# Reviewing a minibinder for a Thermoplasma DUF3303 protein

The site on the DUF3303 domain-containing protein from Thermoplasma posed a mixed chemical problem. A binder had to accommodate a strand with neighboring positive and negative charges while also covering a helical stretch that ran from acidic residues to a greasy tail.

Target sequence: MAFVIFKSKGDDENAINNFLQEDRVSRMTVLKRDGSMYGEDGTIYLFEGNDEAVNYVKSIKPASMVELDSKEAEKIYRKIKEENDNAEEGMGFVFG

Starting minibinder, 86 residues: SLEKQLRQFQAIADKILKEEGISKLESFKYQNLIQGIYRSSVEWRKNPSKRKEIYDIRLNEIERYAPPNSKIYKLLLYILKKLFSQ

Computed backbone of the complex, before any changes:
């Protein structure tokens, strides 16, 4: 499973929404987070998929979105995956 | 830390929203609401004279966005109470 993370200052909402609704992009797993929670300015968007899908989103992303450095992106990806893996246990704390 | 709790709440929210079949863009609106609750909790702690006003604004947003008695509604109330407890 490949991934990519883009960041945005949030000043191009229409273009970003159109990008997210594009047919192939809409079929990918996409997570949105406040970048400040991960040491980044603006909003971050995590895309997961096979290599072809990840390359496709890189090719059509809006100009206002910037791909994070791969080393930084991997650190953020691992943190998000860990949080997602723990979400079922967290539901027990909230609803139990 | 509150930041770690927020990140965990966001992961839980995405899981619930996916299970409920909520669209990706609608789910992002809920994530924005959660981020707003967190930011308001910081303001709430700093402004004792405005605490009721700040709390009520976010409670009203939860009541407008989330279906009554849904899992996402219960999560949002839990987040509000947890972050506004200091």
């Amino acid at each position: 499973m490949a991934f990519v993370i883009f960041k945005s200052k949030g000043d191009d909402e229409n273009a970003i929404n159109n990008f997210l609704q594009e047919d192939r992009v809409s079929r990918m797993t996409v997570l949105k987070r406040d970048g400040s929670m991960y040491g980044e300015d603006g909003t971050i968007y995590l895309f997961e998929g096979n290599d072809e899908a990840v390359n496709y989103v890189k090719s059509i992303k809006p100009a206002s979105m910037v791909e994070l450095d791969s080393k930084e992106a991997e650190k953020i990806y691992r943190k998000i995956k860990e949080e997602n893996d723990n979400a079922e246990e967290g539901m027990g704390f909230v609803f139990g | 830390s509150l930041e770690k709790q927020l990140r965990q709440f966001q992961a839980i929210a995405d899981k619930i929203l996916k299970e409920e079949g909520i669209s990706k863009l609608e789910s992002f609106k809920y994530q924005n609401l959660i981020q707003g609750i967190y930011r308001s909790s910081v303001e709430w702690r700093k402004n004792p004279s405005k605490r009721k006003e700040i709390y009520d604004i976010r409670l009203n947003e939860i009541e407008r966005y989330a279906p009554p008695n849904s899992k996402i509604y219960k999560l949002l109330l839990y987040i509000l109470k947890k972050l506004f407890s200091q």

All structures and binding outcomes here were computed, and none was tested experimentally. Initially, binder helix 1 lay against the target's helices and Arg33, helix 2 followed the strand, and helix 4 met the tail. Each round mutated the parent, meaning the best design up to that point.

## Round 1

Consider histidine in place of Gln10 and arginine in place of Tyr55, which improved predicted binding and were carried forward. His10 kept glutamine's contact with target Arg33 and also reached target Met37, which binder Tyr38 stopped touching. Position 55 made no lasting contact either way, so the histidine ring was the likelier contributor, though it was not tested alone.

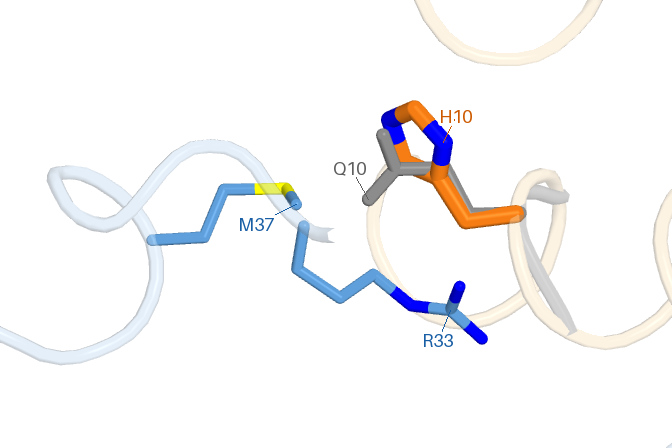
Histidine in place of Gln10 near target Arg33 and Met37, with the old side chain gray, the new one orange and target residues blue. In every panel, a dashed line is a polar contact in that particular model; the description keeps to bonds found in a majority of the models.

## Round 2

In the variant with tyrosine in place of Lys15 and asparagine in place of Phe28, predicted binding was far weaker than in the parent. Lys15 had formed a salt bridge with target Glu88, while Phe28 had covered target Leu20, Val30 and Lys32. The variant could not be placed reliably, plausibly because it gave up both charge pairing and nonpolar surface.

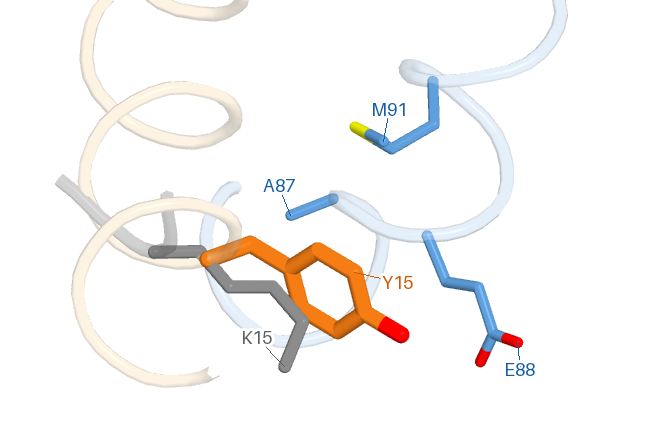
Tyrosine in place of Lys15, with target Ala87, Glu88 and Met91.

## Round 3

Computationally, the binder carrying isoleucine in place of Phe28 and phenylalanine in place of Gln35 bound far less favorably than the parent. No dependable complex emerged. Branched isoleucine may have fitted target Leu20 and Val30 less well than the flat ring, or phenylalanine may have been a poor neighbor for target Asp34, which Gln35 had touched.

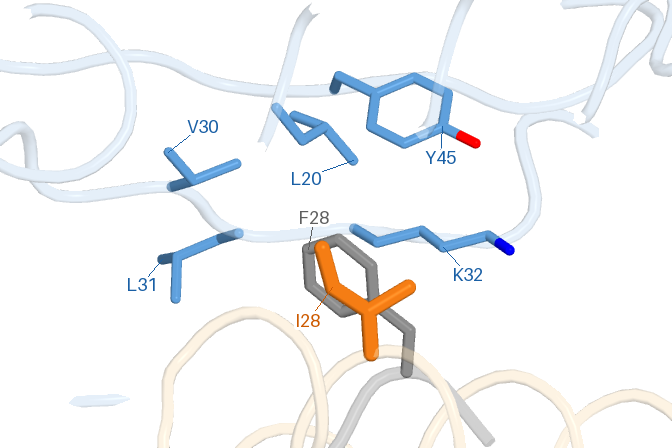
Isoleucine in place of Phe28, with target Leu20, Val30, Leu31, Lys32 and Tyr45.

## Round 4

Consider isoleucine in place of Leu6 and tryptophan in place of Arg7, which greatly worsened predicted binding. Both original residues had rested against target Met37, and Arg7 had also contacted target Tyr38 and paired with target Glu83. Tryptophan could not supply that salt bridge, a possible cause, although the variant's placement was uncertain.

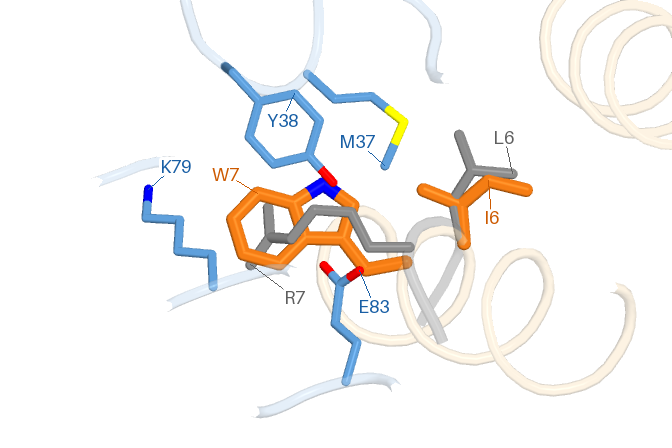
Tryptophan in place of Arg7 and isoleucine in place of Leu6, with target Met37, Tyr38, Lys79 and Glu83.

## Round 5

With leucine in place of Arg7 and isoleucine in place of Ala11, the modeled association was much weaker than the parent's. Arg7 and Ala11 had both met target Glu83. With no trustworthy structure to inspect, lost charge pairing and crowding around that glutamate remained only possibilities.

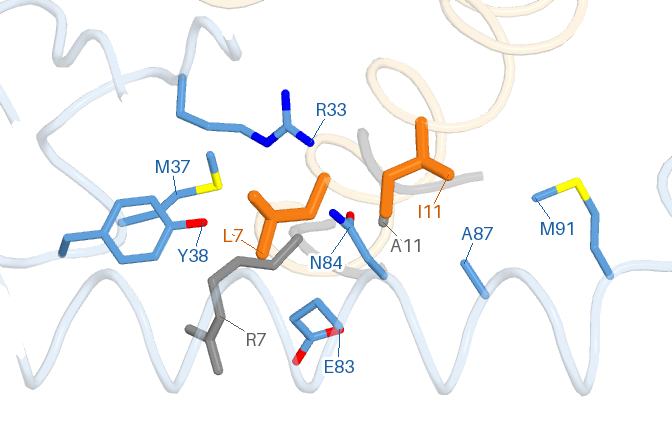
Leucine in place of Arg7 and isoleucine in place of Ala11, with target residues including Met37, Tyr38 and Glu83.

## Round 6

The binder carrying tyrosine in place of Lys24 and tryptophan in place of both Phe28 and Lys74 was computed to bind far less favorably than the parent. Lys24 had hydrogen-bonded to the target backbone at Ser26 and Met28, Phe28 had covered the strand, and Lys74 had touched target Phe95. The bulkier rings may not have fitted, but their contacts could not be established.

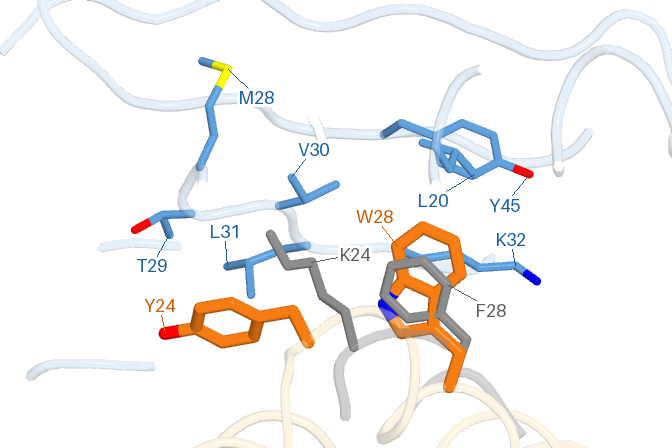
Tyrosine in place of Lys24 and tryptophan in place of Phe28, with target residues including Leu20, Met28, Val30 and Lys32.

## Round 7

Consider tyrosine in place of Glu19 and arginine in place of Gln35, which sharply reduced predicted binding. Glu19 had sat near the like charge of target Glu88, and Gln35 beside target Asp34, so both mutations looked electrostatically reasonable. The old contacts did not explain the loss, and the new geometry was unresolved.

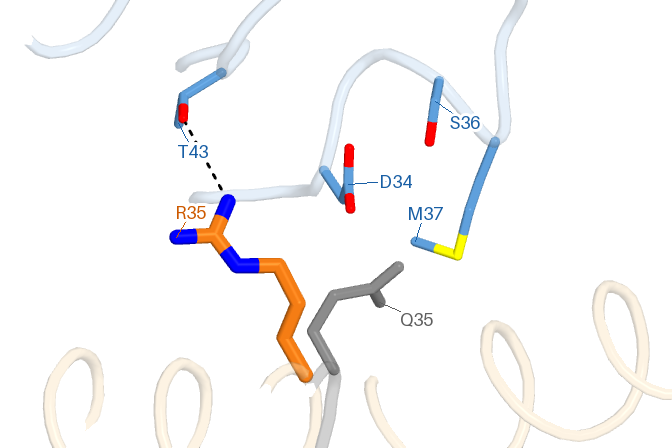
Arginine in place of Gln35, with target Asp34, Ser36, Met37 and Thr43.

## Round 8

In the variant with lysine in place of Arg7 and tryptophan in place of Phe28, expected binding was far weaker than in the parent. No convincing arrangement was found, even though the positive charge that had met target Glu83 and the aromatic character over target Val30 were conserved. This suggested that exact shape mattered at one or both positions.

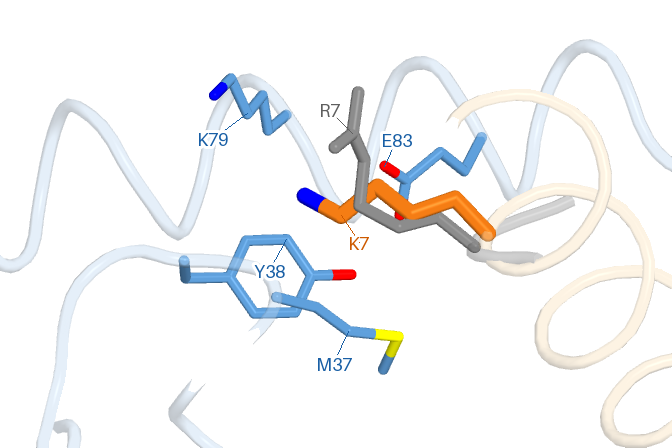
Lysine in place of Arg7, overlaid on the parent's pose, with target Met37, Tyr38, Lys79 and Glu83.

## Round 9

Computationally, the binder carrying asparagine in place of Gln8 and serine in place of Leu75 bound much less favorably than the parent. Gln8 had hydrogen-bonded to the target backbone at Glu83 and Asn86, and Leu75 had lain against target Val94. Asparagine may have been too short or serine too small and polar, though the binding mode remained unclear.

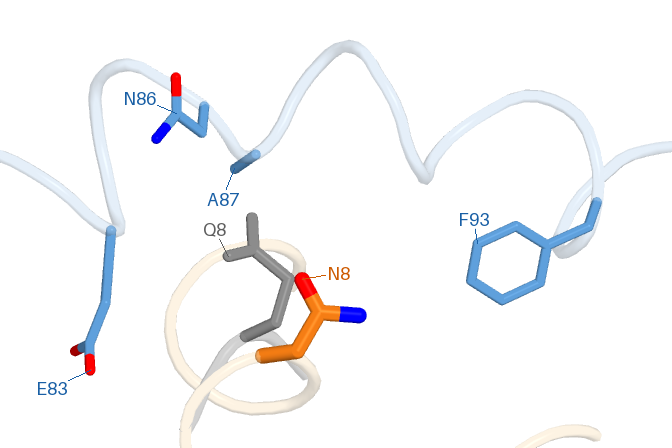
Asparagine in place of Gln8, with target Glu83, Asn86, Ala87 and Phe93.

## Round 10

Consider aspartate in place of both Asn32 and Gln35, with arginine in place of Lys71, which greatly improved predicted binding and gave the next parent. At binder position 32, a hydrogen bond to target Lys32 became a salt bridge, the most plausible source of the gain. Asp35, however, brought a like charge near target Asp34, and Arg71 only grazed target Met91 and Phe95, whereas lysine had rested against Phe95. The contributions were not separated.

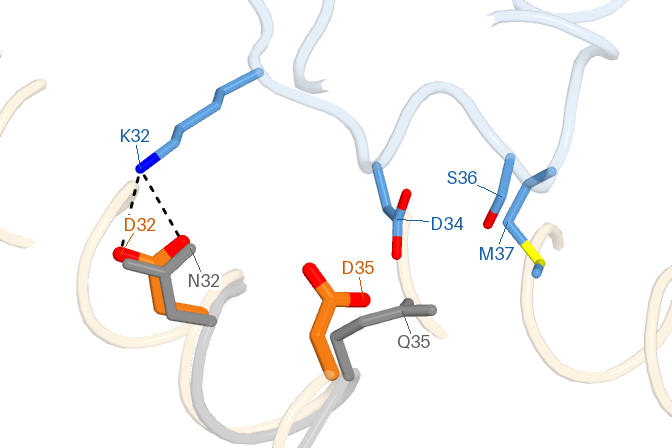
Aspartate in place of Gln35 and Asn32, with target Lys32, Asp34, Ser36 and Met37.

## Round 11

With proline in place of Glu3 and alanine in place of Leu6, predicted binding was far weaker than in the parent. Ala6 kept the contact with target Met37, but Pro3 nearly lost it. Binder Ile12 and Leu25 also left target Ala87 and Leu20, respectively, although binder Asp35 and Tyr38 gained contacts. Proline, lacking a backbone amide hydrogen, may have altered the start of helix 1.

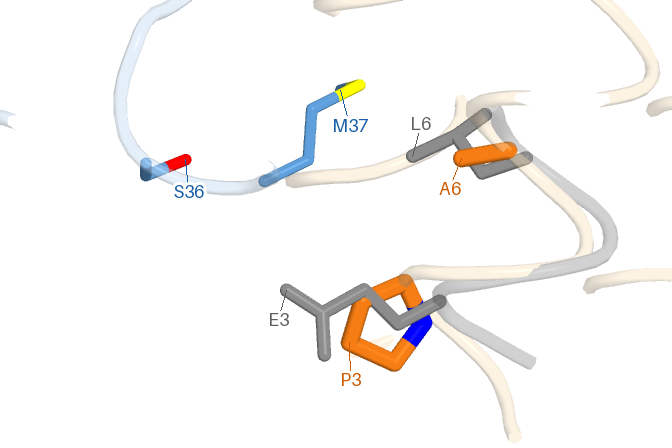
Proline in place of Glu3 and alanine in place of Leu6, with target Ser36 and Met37.

## Round 12

The binder carrying isoleucine in place of Lys15 and phenylalanine in place of Glu19 was computed to bind far less favorably than the parent. Ile15 retained lysine's contacts with target Ala87, Glu88 and Met91, while Phe19 lost glutamate's faint contact with Met91. Binder Gln8, Ile12 and Leu75 lost contacts with target Glu83, Gly90 and Val94, respectively, suggesting a poorer fit along that helical stretch.

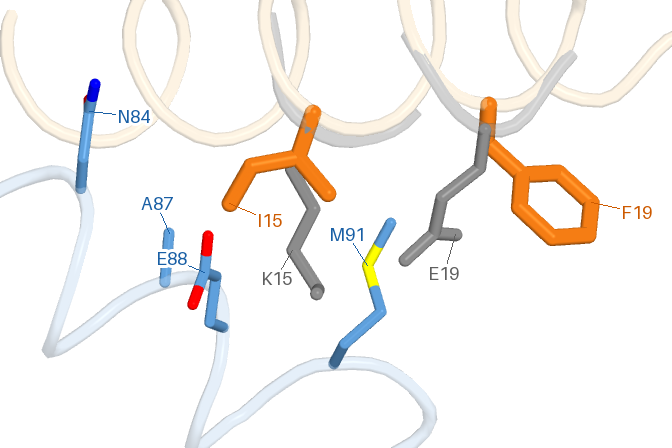
Isoleucine in place of Lys15 and phenylalanine in place of Glu19, with target Asn84, Ala87, Glu88 and Met91.

## Round 13

Consider glutamate in place of both Ala11 and Asp14, which made predicted binding much worse. Ala11 had sat against target Glu83, where a larger, acidic residue could be repelled. Lengthening Asp14 might also have disturbed its salt bridge with target Arg33. The model was too uncertain to distinguish these explanations.

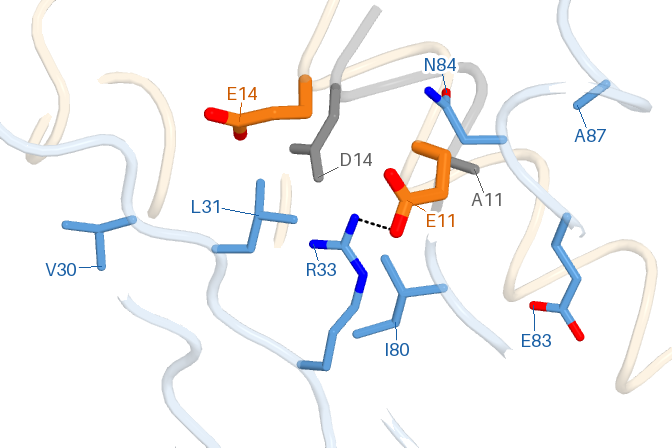
Glutamate in place of Ala11 and Asp14, with target residues including Arg33, Glu83 and Asn84.

## Round 14

In the variant with glutamine in place of Lys24 and lysine in place of Arg39, predicted binding was stronger than in the parent, and both mutations were kept. Lys24 had hydrogen-bonded to the target backbone at Ser26 and Met28, whereas Gln24 did so at Met28 and Val30. An amide can both donate and accept hydrogen bonds, which may have suited the exposed backbone. Lys39 brushed target Asp34, while Arg39 had held no lasting contact in the parent.

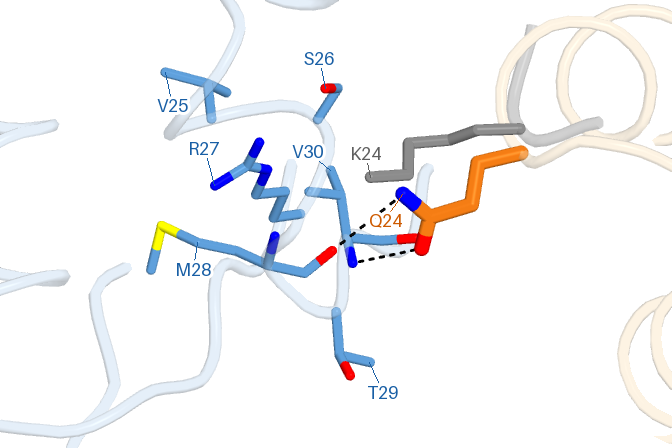
Glutamine in place of Lys24, with target Val25 through Val30.

## Round 15

Computationally, the binder carrying asparagine in place of Gln8 and leucine in place of both Phe9 and Phe28 bound far less favorably than the parent. Asn8 lost the backbone hydrogen bond to target Glu83. Leu28 still touched target Leu20 and Val30 but no longer reached Leu31 or Lys32. Both losses suggested insufficient reach, while any effect of position 9, off the interface, was presumably indirect.

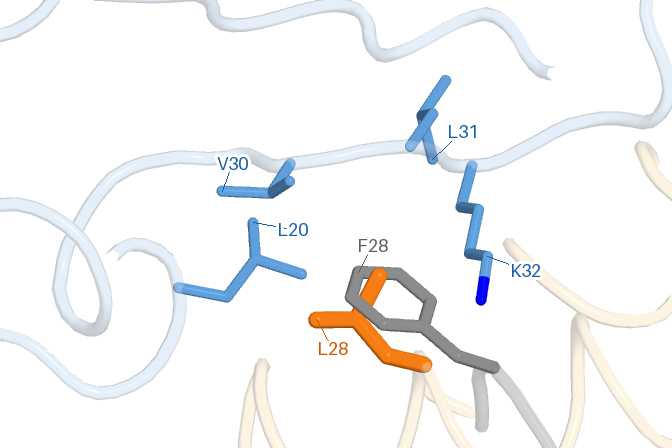
Leucine in place of Phe28, with target Leu20, Val30, Leu31 and Lys32.

## Round 16

Consider lysine in place of Ser41 and glycine in place of Asn69, which worsened predicted binding. Neither position, in helix 2 and a loop respectively, consistently touched the target before or after. Binder Lys39 even gained a salt bridge with target Asp34, so the contacts did not explain the decline.

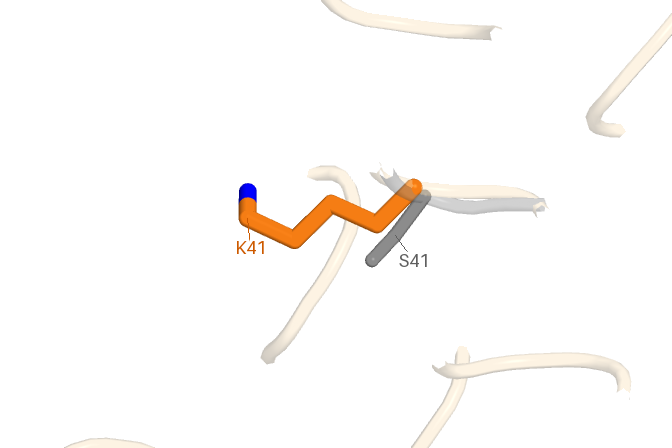
Lysine in place of Ser41, with no target residue close enough to draw.

## Round 17

With proline in place of Glu3 and methionine in place of Lys29, the modeled association was much weaker than the parent's. Position 29 stayed off the interface, while Pro3 lost the contact with target Met37. Binder Gln8, Leu25 and Phe28 also shed contacts. Together with round 11, this cast suspicion on proline without isolating it.

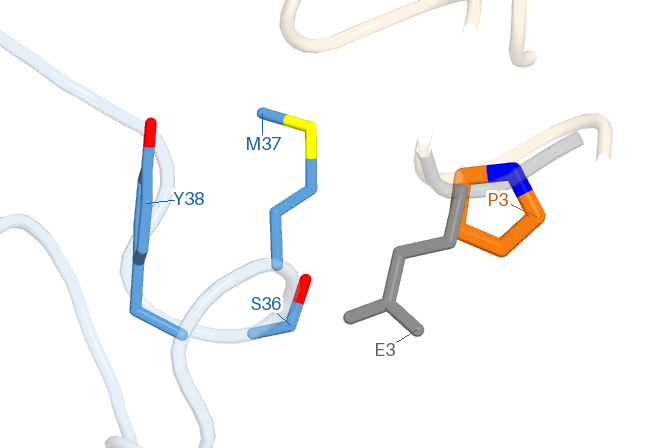
Proline in place of Glu3, with target Ser36, Met37 and Tyr38.

## Round 18

The binder carrying leucine in place of Gln5, alanine in place of Leu6 and phenylalanine in place of Tyr78 was computed to bind more favorably than the parent, and replaced it. Phe78 kept tyrosine's contact with target Val94 and added Phe93, which Leu5 lightly touched. Less polar side chains plausibly suited this greasy tail. Ala6 still met target Met37, now joined by binder Tyr38, and binder Lys39 paired with target Asp34.

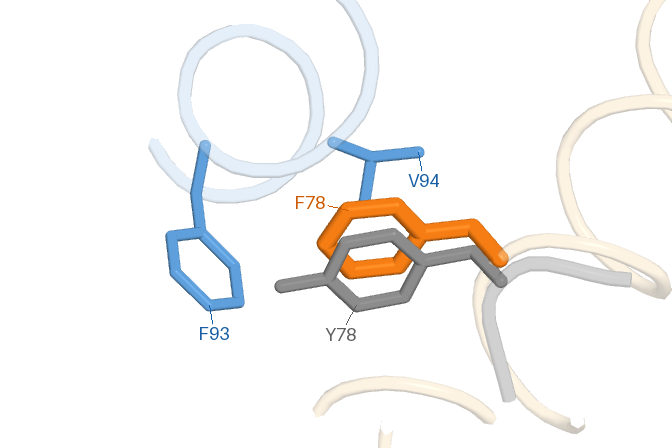
Phenylalanine in place of Tyr78, with target Phe93 and Val94.

## Round 19

Consider proline in place of Arg7 and asparagine in place of Lys39, which greatly weakened predicted binding. The respective salt bridges to target Glu83 and Asp34 disappeared. Pro7 touched only Glu83, and binder Glu3 and Tyr38 also left target Met37. Proline may have distorted helix 1, compounding the loss of charge pairing.

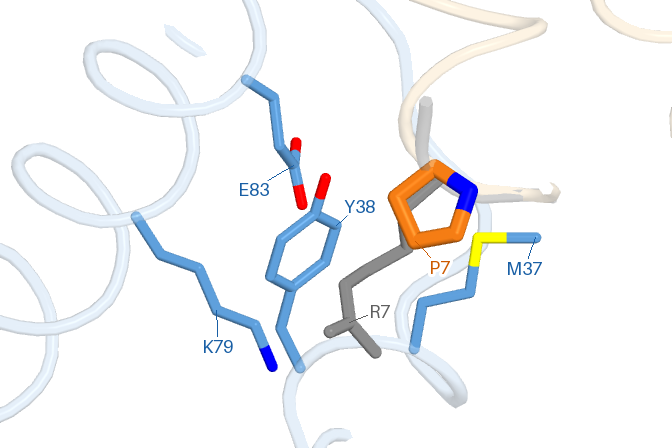
Proline in place of Arg7, with target Met37, Tyr38, Lys79 and Glu83.

## The resulting design and its lessons

The best design came from round 18 and also carried the mutations of rounds 1, 10 and 14. Its predicted binding was far better than that of the starting design, and its interface was modeled with confidence.

Final sequence: SLEKLARQFHAIADKILKEEGISQLESFKYQDLIDGIYKSSVEWRKNPSKRKEIRDIRLNEIERYAPPNSRIYKLLLFILKKLFSQ

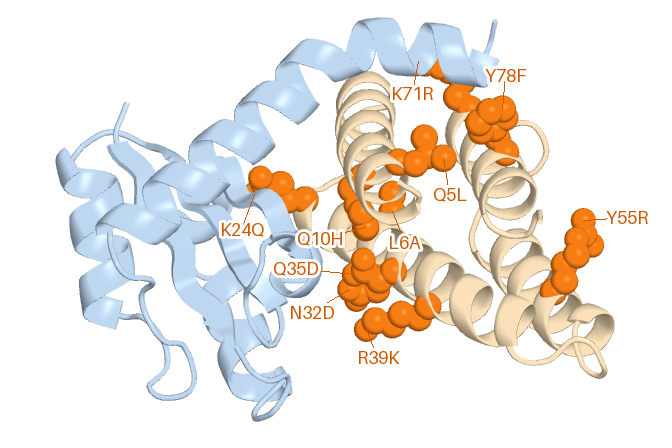
The whole final complex, with the target pale blue, the binder pale orange and side chains that differ from the start as orange spheres.

Because mutations always came in groups, preferences at single positions remained inferences. On binder helix 1, the predictions favored Arg7 and a small Ala11 against target Glu83, His10 against target Arg33 and Met37, and Asp14 and Lys15 paired with target Arg33 and Glu88. Position 6 tolerated alanine.

On helix 2, they favored an amide at 24 for the target backbone, phenylalanine at 28 across target Leu20 and the strand, an acid at 32 for target Lys32, and lysine at 39 for target Asp34. For the target's tail, from Met91 to Phe95, they favored nonpolar cover from binder Ile16, Leu75 and Phe78.

The predictions disfavored every variant that replaced binder Arg7 or Phe28, even conservatively, as well as those with proline in helix 1, a shortened Gln8, or hydrophobic residues at 15 or 19. Overall, they favored complementary charges and well-placed hydrogen bonds over the polar surface, with added nonpolar character directed at the target's tail.